# Shaping a minibinder against TusD

The target is bacterial TusD, tRNA 2-thiouridine synthesizing protein D: MMSKFIIQVNGPAYGSSASVNALRFTQASLRSGHDVVCVFFYQDGVYNSTDFNLPASDEYDVVMGWKQLAALHQVSLVNCVSAALRRGIVSQQEALENGLSHWNVQSSFIMGGLGELVTGIESADRLICF

The starting design is a 65-residue minibinder: GLSAEEQVEQQVRIQREINEELEKGKSLEEIAEEYEKKYPDYDVITVEDEGNGLKAAAAVPKNLN

Backbone model:
Amino acid sequence: MMSKFIIQVNGPAYGSSASVNALRFTQASLRSGHDVVCVFFYQDGVYNSTDFNLPASDEYDVVMGWKQLAALHQVSLVNCVSAALRRGIVSQQEALENGLSHWNVQSSFIMGGLGELVTGIESADRLICF
Amino acid sequence: GLSAEEQVEQQVRIQREINEELEKGKSLEEIAEEYEKKYPDYDVITVEDEGNGLKAAAAVPKNLN
């Protein structure tokens, strides 16, 4: 039976296993024929969205994993905008609107609000949190 | 009951336990059986891509209300 999931990631790219575990579940789900509405990065999860994650050479590049998953399956990677901005994770749009000339959110990730999470939960069969 | 924030925190804690058991090599069946008993308010969803040996499991509340 096919299910529709929304995936919420609450942990950073590194320093915990939350993101790699979420990526593993999402990959397995998509390859098994399930749908994923989006992957929503909340709280410390917003740290997954920047190119400034520079892992050690023996660490799995989880950020590249998310980017590849999004491209292959056309799944949206959505940062909670308020969680991101509070943590210094800033898209080009938010940077320019605030008079800044630098940003660190890479183009595979988009900014969204908690309203997008609520909408996704309403359309999904299950919310999976990491 | 638990607030929405507390429910998410509980789900994340249970999820961490499940992933630790996967890393120890427990089967998806063992994890589902164990965690259905340990946390009766949760369903355990298992997924596996047989072609790559990729397997995962997640605990979700039976009711999202």

The site on TusD includes a helix running through Asn21, Phe25, Arg31 and Ser32, and a strand from Arg126 to Phe130. The binder meets it with its first helix and two strands. Every structure and outcome here is a computational prediction, with nothing measured. Each variant is built on the baseline, the best design so far, and compared with it.

## The binder's strands and first helix

Q: Binder Leu54 rests on the target's Arg24, Gln27 and Ala28, and binder Ala58 on its Phe25 and Ile128. What do L54Y and A58L do together?

A: Predicted binding is greatly reduced, and no reliable complex emerges. Both swaps add bulk at existing contacts, so either could cause crowding.

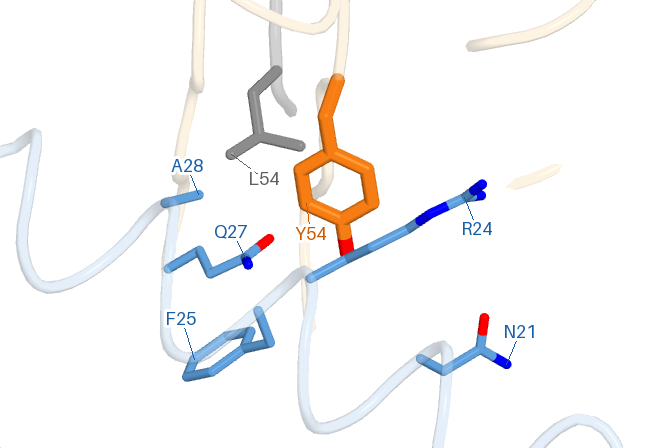
L54Y near target Arg24, Gln27 and Ala28, with the old side chain gray, the new one orange and target residues blue, as in every close-up. In every panel, a dashed line is a polar contact in that particular model; only those that persist from model to model count as bonds in the text.

Q: Gln11, on the binder's first helix, hydrogen-bonds to the backbone of target Leu127 and touches Cys129. How does Q11Y fare?

A: The predicted effect is strongly negative, leaving the binder's placement uncertain. A rigid ring may not fit so close to the target's strand.

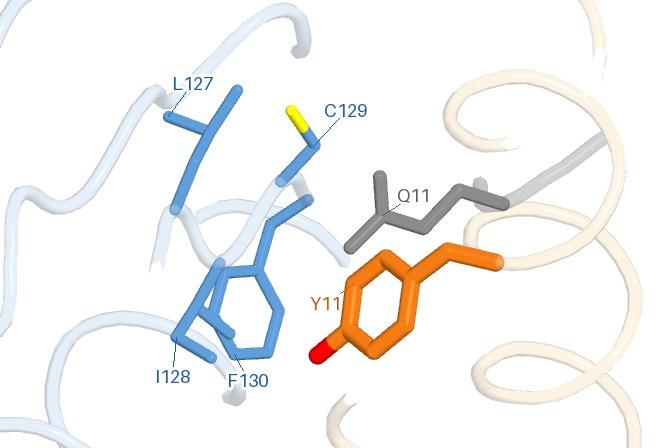
Q11Y beside target Leu127 through Phe130.

Q: What about L54F alone, replacing the leucine that lies on target Arg24, Gln27 and Ala28?

A: Predicted binding falls sharply, with no dependable pose. Both variants with a ring here fare badly, suggesting that this patch of target helix suits a smaller aliphatic side chain.

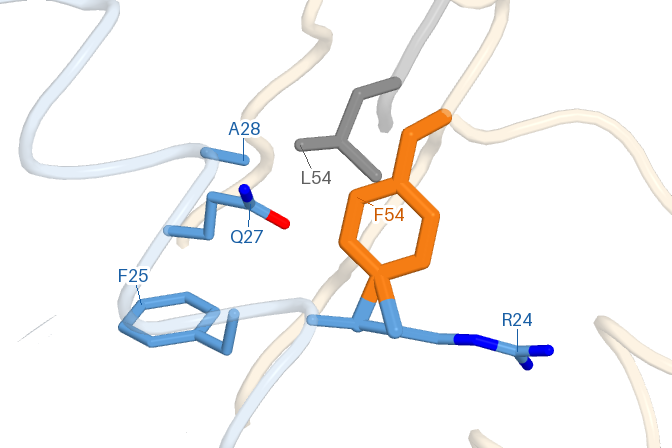
L54F near target Arg24, Phe25, Gln27 and Ala28.

Q: Binder Glu23, in the first helix, only grazes target Asn21, and Ala57, in the second strand, only grazes target Phe25. What follows from E23Q with A57L?

A: The predicted effect is heavily negative, and the model cannot place the binder with confidence. Such faint contacts don't explain why.

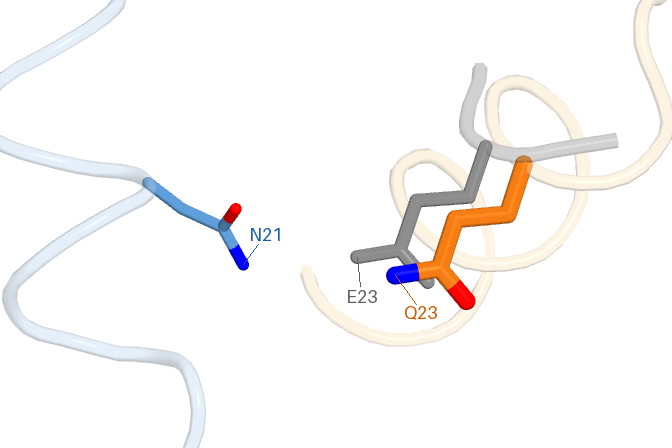
E23Q near target Asn21, with the variant laid onto the earlier design's pose.

Q: Asp49, on the binder's first strand, lies against target Arg31 and forms a salt bridge with it. What does D49N do?

A: Predicted binding is essentially unchanged, and the baseline stays. Asn49 still touches Arg31 and hydrogen-bonds to its backbone, perhaps offsetting the lost charge pair. Binder Leu54 loses touch with target Arg24.

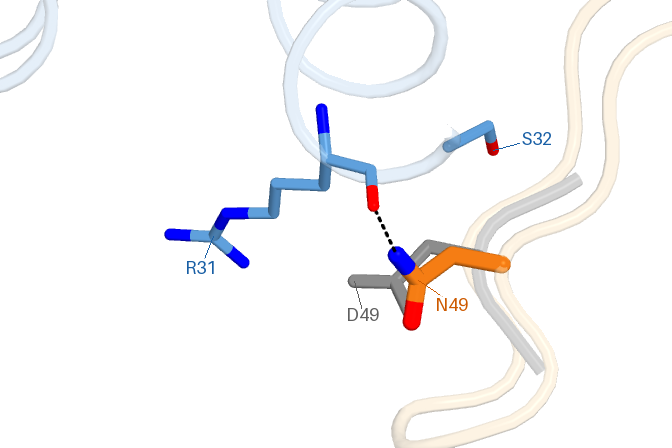
D49N beside target Arg31 and Ser32.

Q: Binder Glu23 brushes target Asn21, while Glu48 makes a backbone hydrogen bond to target Ser32. How does E23D with E48P turn out?

A: Predicted binding is much reduced, with no trustworthy pose. Proline lacks a backbone NH and could distort the strand, though its effect cannot be separated from that of Asp23.

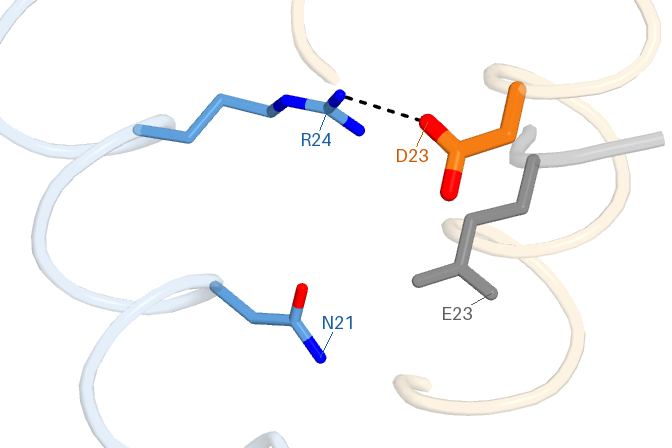
E23D near target Asn21 and Arg24.

Q: Binder Gln11 bonds to target Leu127 and touches Cys129, while its neighbor Val12 sits on target Cys129 and Phe130. What happens with Q11N and V12I?

A: Predicted binding is greatly improved, and this variant becomes the baseline. Asn11 gives up the hydrogen bond and only skims Cys129, while Ile12 meets target Asn10 and Phe130. Elsewhere, binder Leu54 leaves target Arg24, and binder Val60 leaves target Ile128. A shorter residue beside a larger hydrophobic one may seat the helix better, but neither swap can be credited alone.

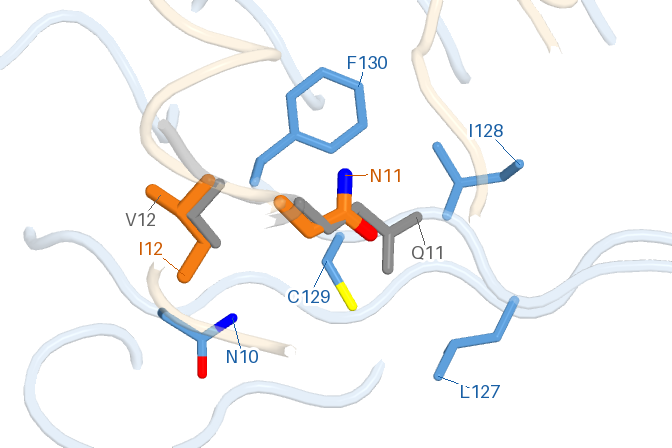
Q11N and V12I near target Asn10 and Leu127 through Phe130.

## Along the target's helix

Q: Ala56, on the binder's second strand, sits against target Arg24 and Phe25. What is the effect of A56V?

A: The predicted effect is sharply negative, and no convincing complex forms. The gap probably fits alanine's methyl group but not a branched side chain.

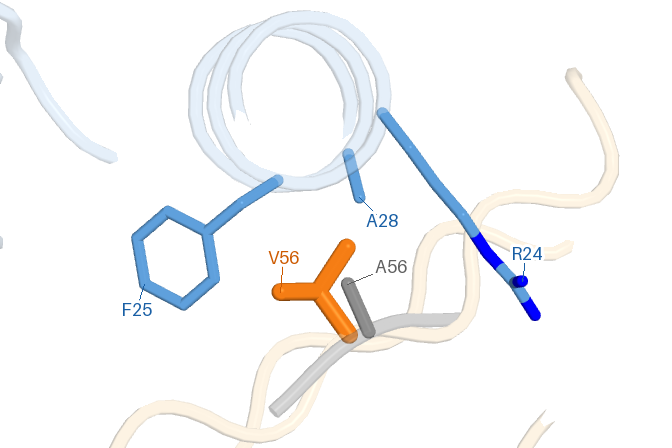
A56V near target Arg24, Phe25 and Ala28, with the variant laid onto the earlier design's pose.

Q: Asn52, in the loop between the binder's strands, hardly reaches target Arg31. How does N52L do?

A: Predicted binding is improved, so Leu52 joins the baseline. It settles against Arg31, plausibly using the hydrocarbon stretch of the arginine as a nonpolar surface. Binder Glu48 gains a backbone hydrogen bond to target Ser32, while binder Lys55 loses one to target Arg24.

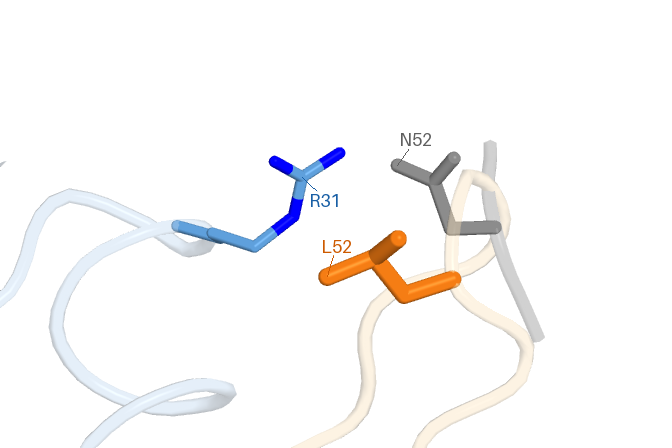
N52L beside target Arg31.

## Around the rim of the site

Q: Binder Ile12 contacts target Asn10 and Phe130, and Glu48 bonds through its backbone to target Ser32. What comes of I12V with E48Y?

A: Predicted binding drops steeply. Val12 keeps Phe130 but not Asn10, Tyr48 keeps the backbone bond, and binder Ile45 loses target Phe25. This fits the idea that isoleucine's extra carbon matters, although the tyrosine could also be responsible.

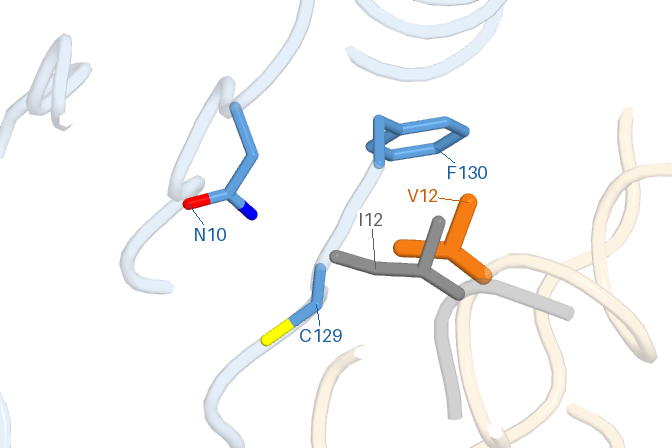
I12V near target Asn10, Cys129 and Phe130.

Q: Val8, early in the binder's first helix, has no consistent target contact in the baseline. What does V8T change?

A: Predicted binding stays about level, and the swap is not kept. Thr8 only brushes target Gln8, Asn10 and Cys129, probably too lightly for its hydroxyl to matter.

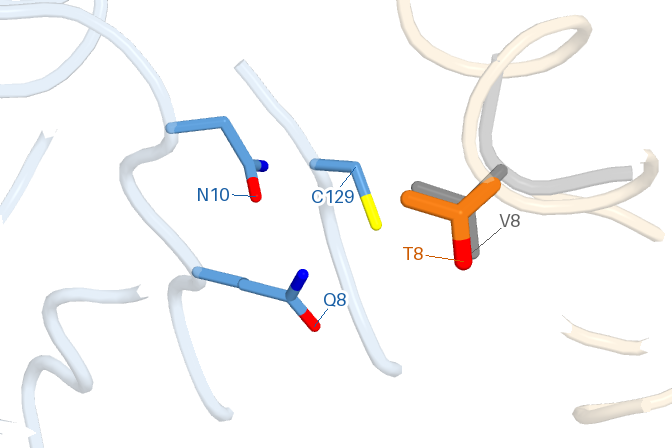
V8T near target Gln8, Asn10 and Cys129.

Q: Val60, on the binder's second strand, leans on target Arg126. How does V60I fare?

A: The predicted effect is strongly negative, with no reliable placement of the binder. Even one more carbon may be too much beside the target's strand.

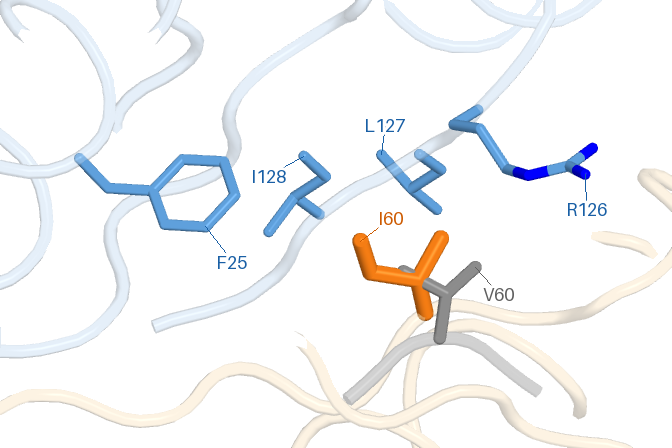
V60I near target Phe25 and Arg126 through Ile128.

Q: Gln15, on the binder's first helix, lies against target Phe130. What about Q15M?

A: Predicted binding is reduced. Met15 still touches Phe130, and binder Glu48 loses its bond to target Ser32. Methionine often suits an aromatic neighbor, so the local contacts don't explain the decline.

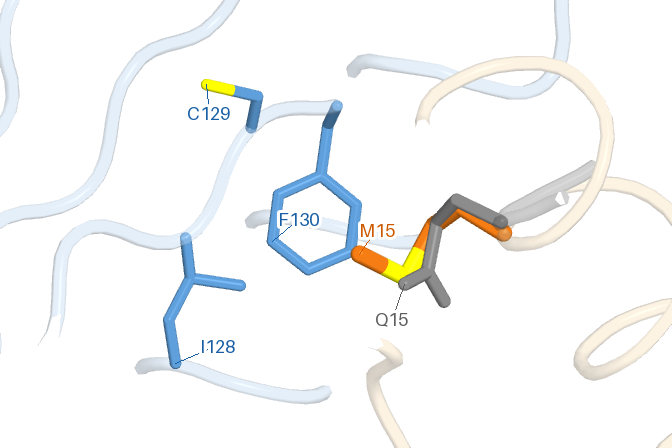
Q15M beside target Ile128, Cys129 and Phe130.

Q: Binder Leu52 rests on target Arg31. What happens with L52Y?

A: The predicted effect is negative. Tyr52 keeps the contact and binder Lys55 regains its backbone bond to target Arg24, but binder Ile45 loses target Phe25. Accommodating the ring may shift the strands slightly.

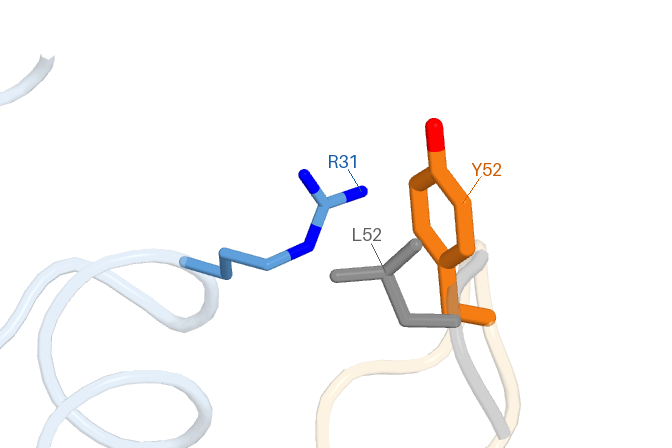
L52Y beside target Arg31.

Q: Asn19, on the binder's first helix, touches target Asn21. How does N19Q turn out?

A: Predicted binding is reduced. Gln19 reaches the same partner, while the bond from binder Glu48 to target Ser32 disappears. The longer amide may fit less neatly, though the contacts offer no firm explanation.

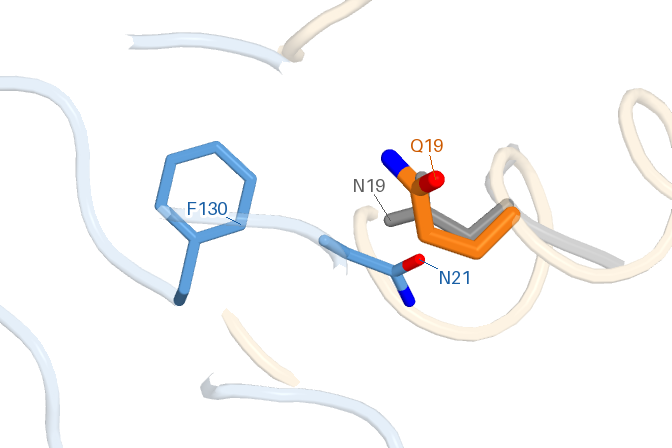
N19Q near target Asn21 and Phe130.

## The target's arginines

Q: Asp43, on the binder's first strand, forms a salt bridge with target Arg126. What does D43Y do?

A: Predicted binding is severely reduced, and the pose becomes uncertain. The swap removes a complementary charge and adds a large ring, and either could be the cause.

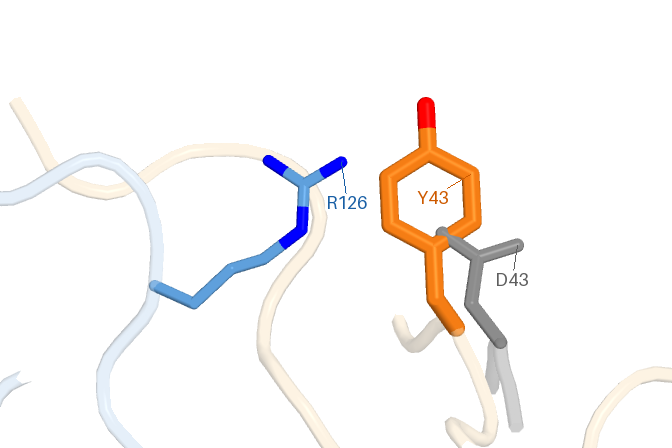
D43Y beside target Arg126.

Q: What follows when binder Leu52, lying against target Arg31, is changed by L52M?

A: Predicted binding is about the same, so leucine stays. Met52 also lies on Arg31, suggesting that either aliphatic side chain serves. Binder Glu48 loses its bond to target Ser32 here too, so that loss alone need not be costly.

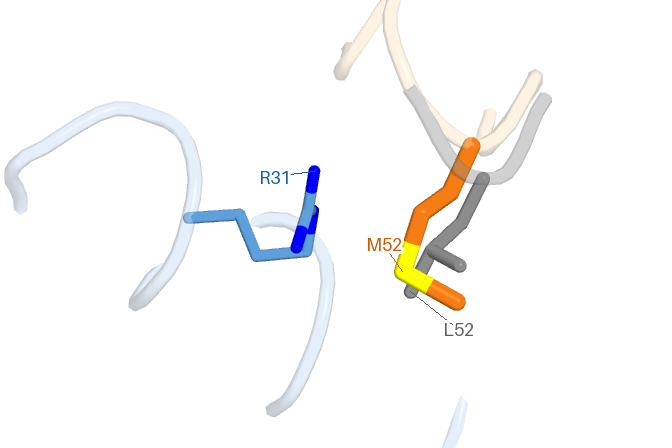
L52M beside target Arg31.

Q: Binder Val60 contacts target Arg126. What is the effect of V60A?

A: The predicted effect is positive, and Ala60 enters the baseline. It keeps the contact and adds a backbone hydrogen bond to Arg126. Binder Asn11, Asp43 and Leu64 also settle against target Cys129, Arg126 and Ile121, respectively. Alanine probably lets the strands draw closer, which fits the poor result with isoleucine.

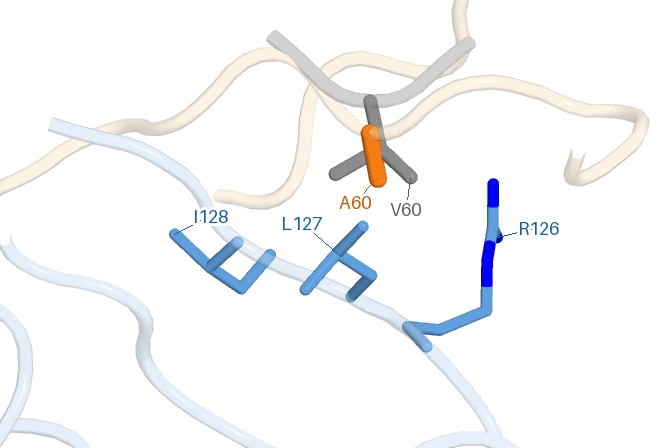
V60A beside target Arg126, Leu127 and Ile128.

## The whole interface

The best design carries Q11N, V12I, N52L and V60A. Its modelled interface is confident, and its predicted binding is greatly improved over the start.

Its sequence is: GLSAEEQVEQNIRIQREINEELEKGKSLEEIAEEYEKKYPDYDVITVEDEGLGLKAAAAAPKNLN

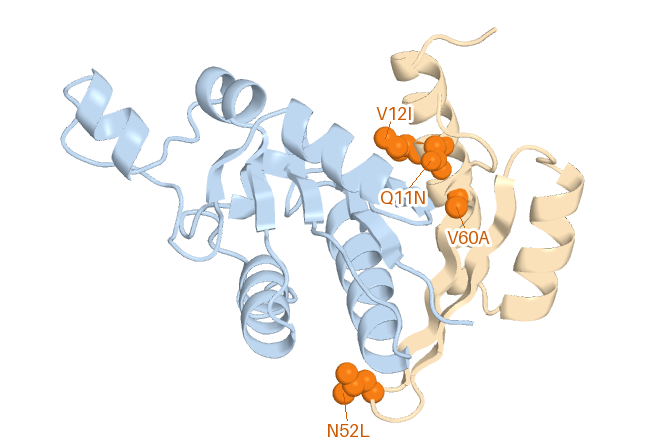
The final complex, with the target pale blue, the binder pale orange and side chains that differ from the start as orange spheres.

## What TusD wants from a binder

The predictions favor a close, compact hydrophobic face over the target's Phe25, Ala28 and Ile128. Binder Ile45, Val47, Leu54, Ala56 and Ala58 supply it, although the first two were never varied and position 58 only in a pair. Small side chains are preferred at binder positions 56 and 60, with Ala60 and Pro61 making backbone bonds to target Arg126.

At target Arg126, the predictions also favor binder Asp43 over tyrosine. Target Arg31 accepts aspartate or asparagine at binder position 49 and prefers leucine or methionine at 52. On the binder's helix, the favored set is Asn11 with Ile12 near target Cys129 and Phe130, Gln15 on target Phe130, and Asn19 on target Asn21.

The main thing to avoid is added bulk where the fit already looks close. Rings at binder positions 11, 43 and 54, valine at 56 and isoleucine at 60 all sharply reduce predicted binding.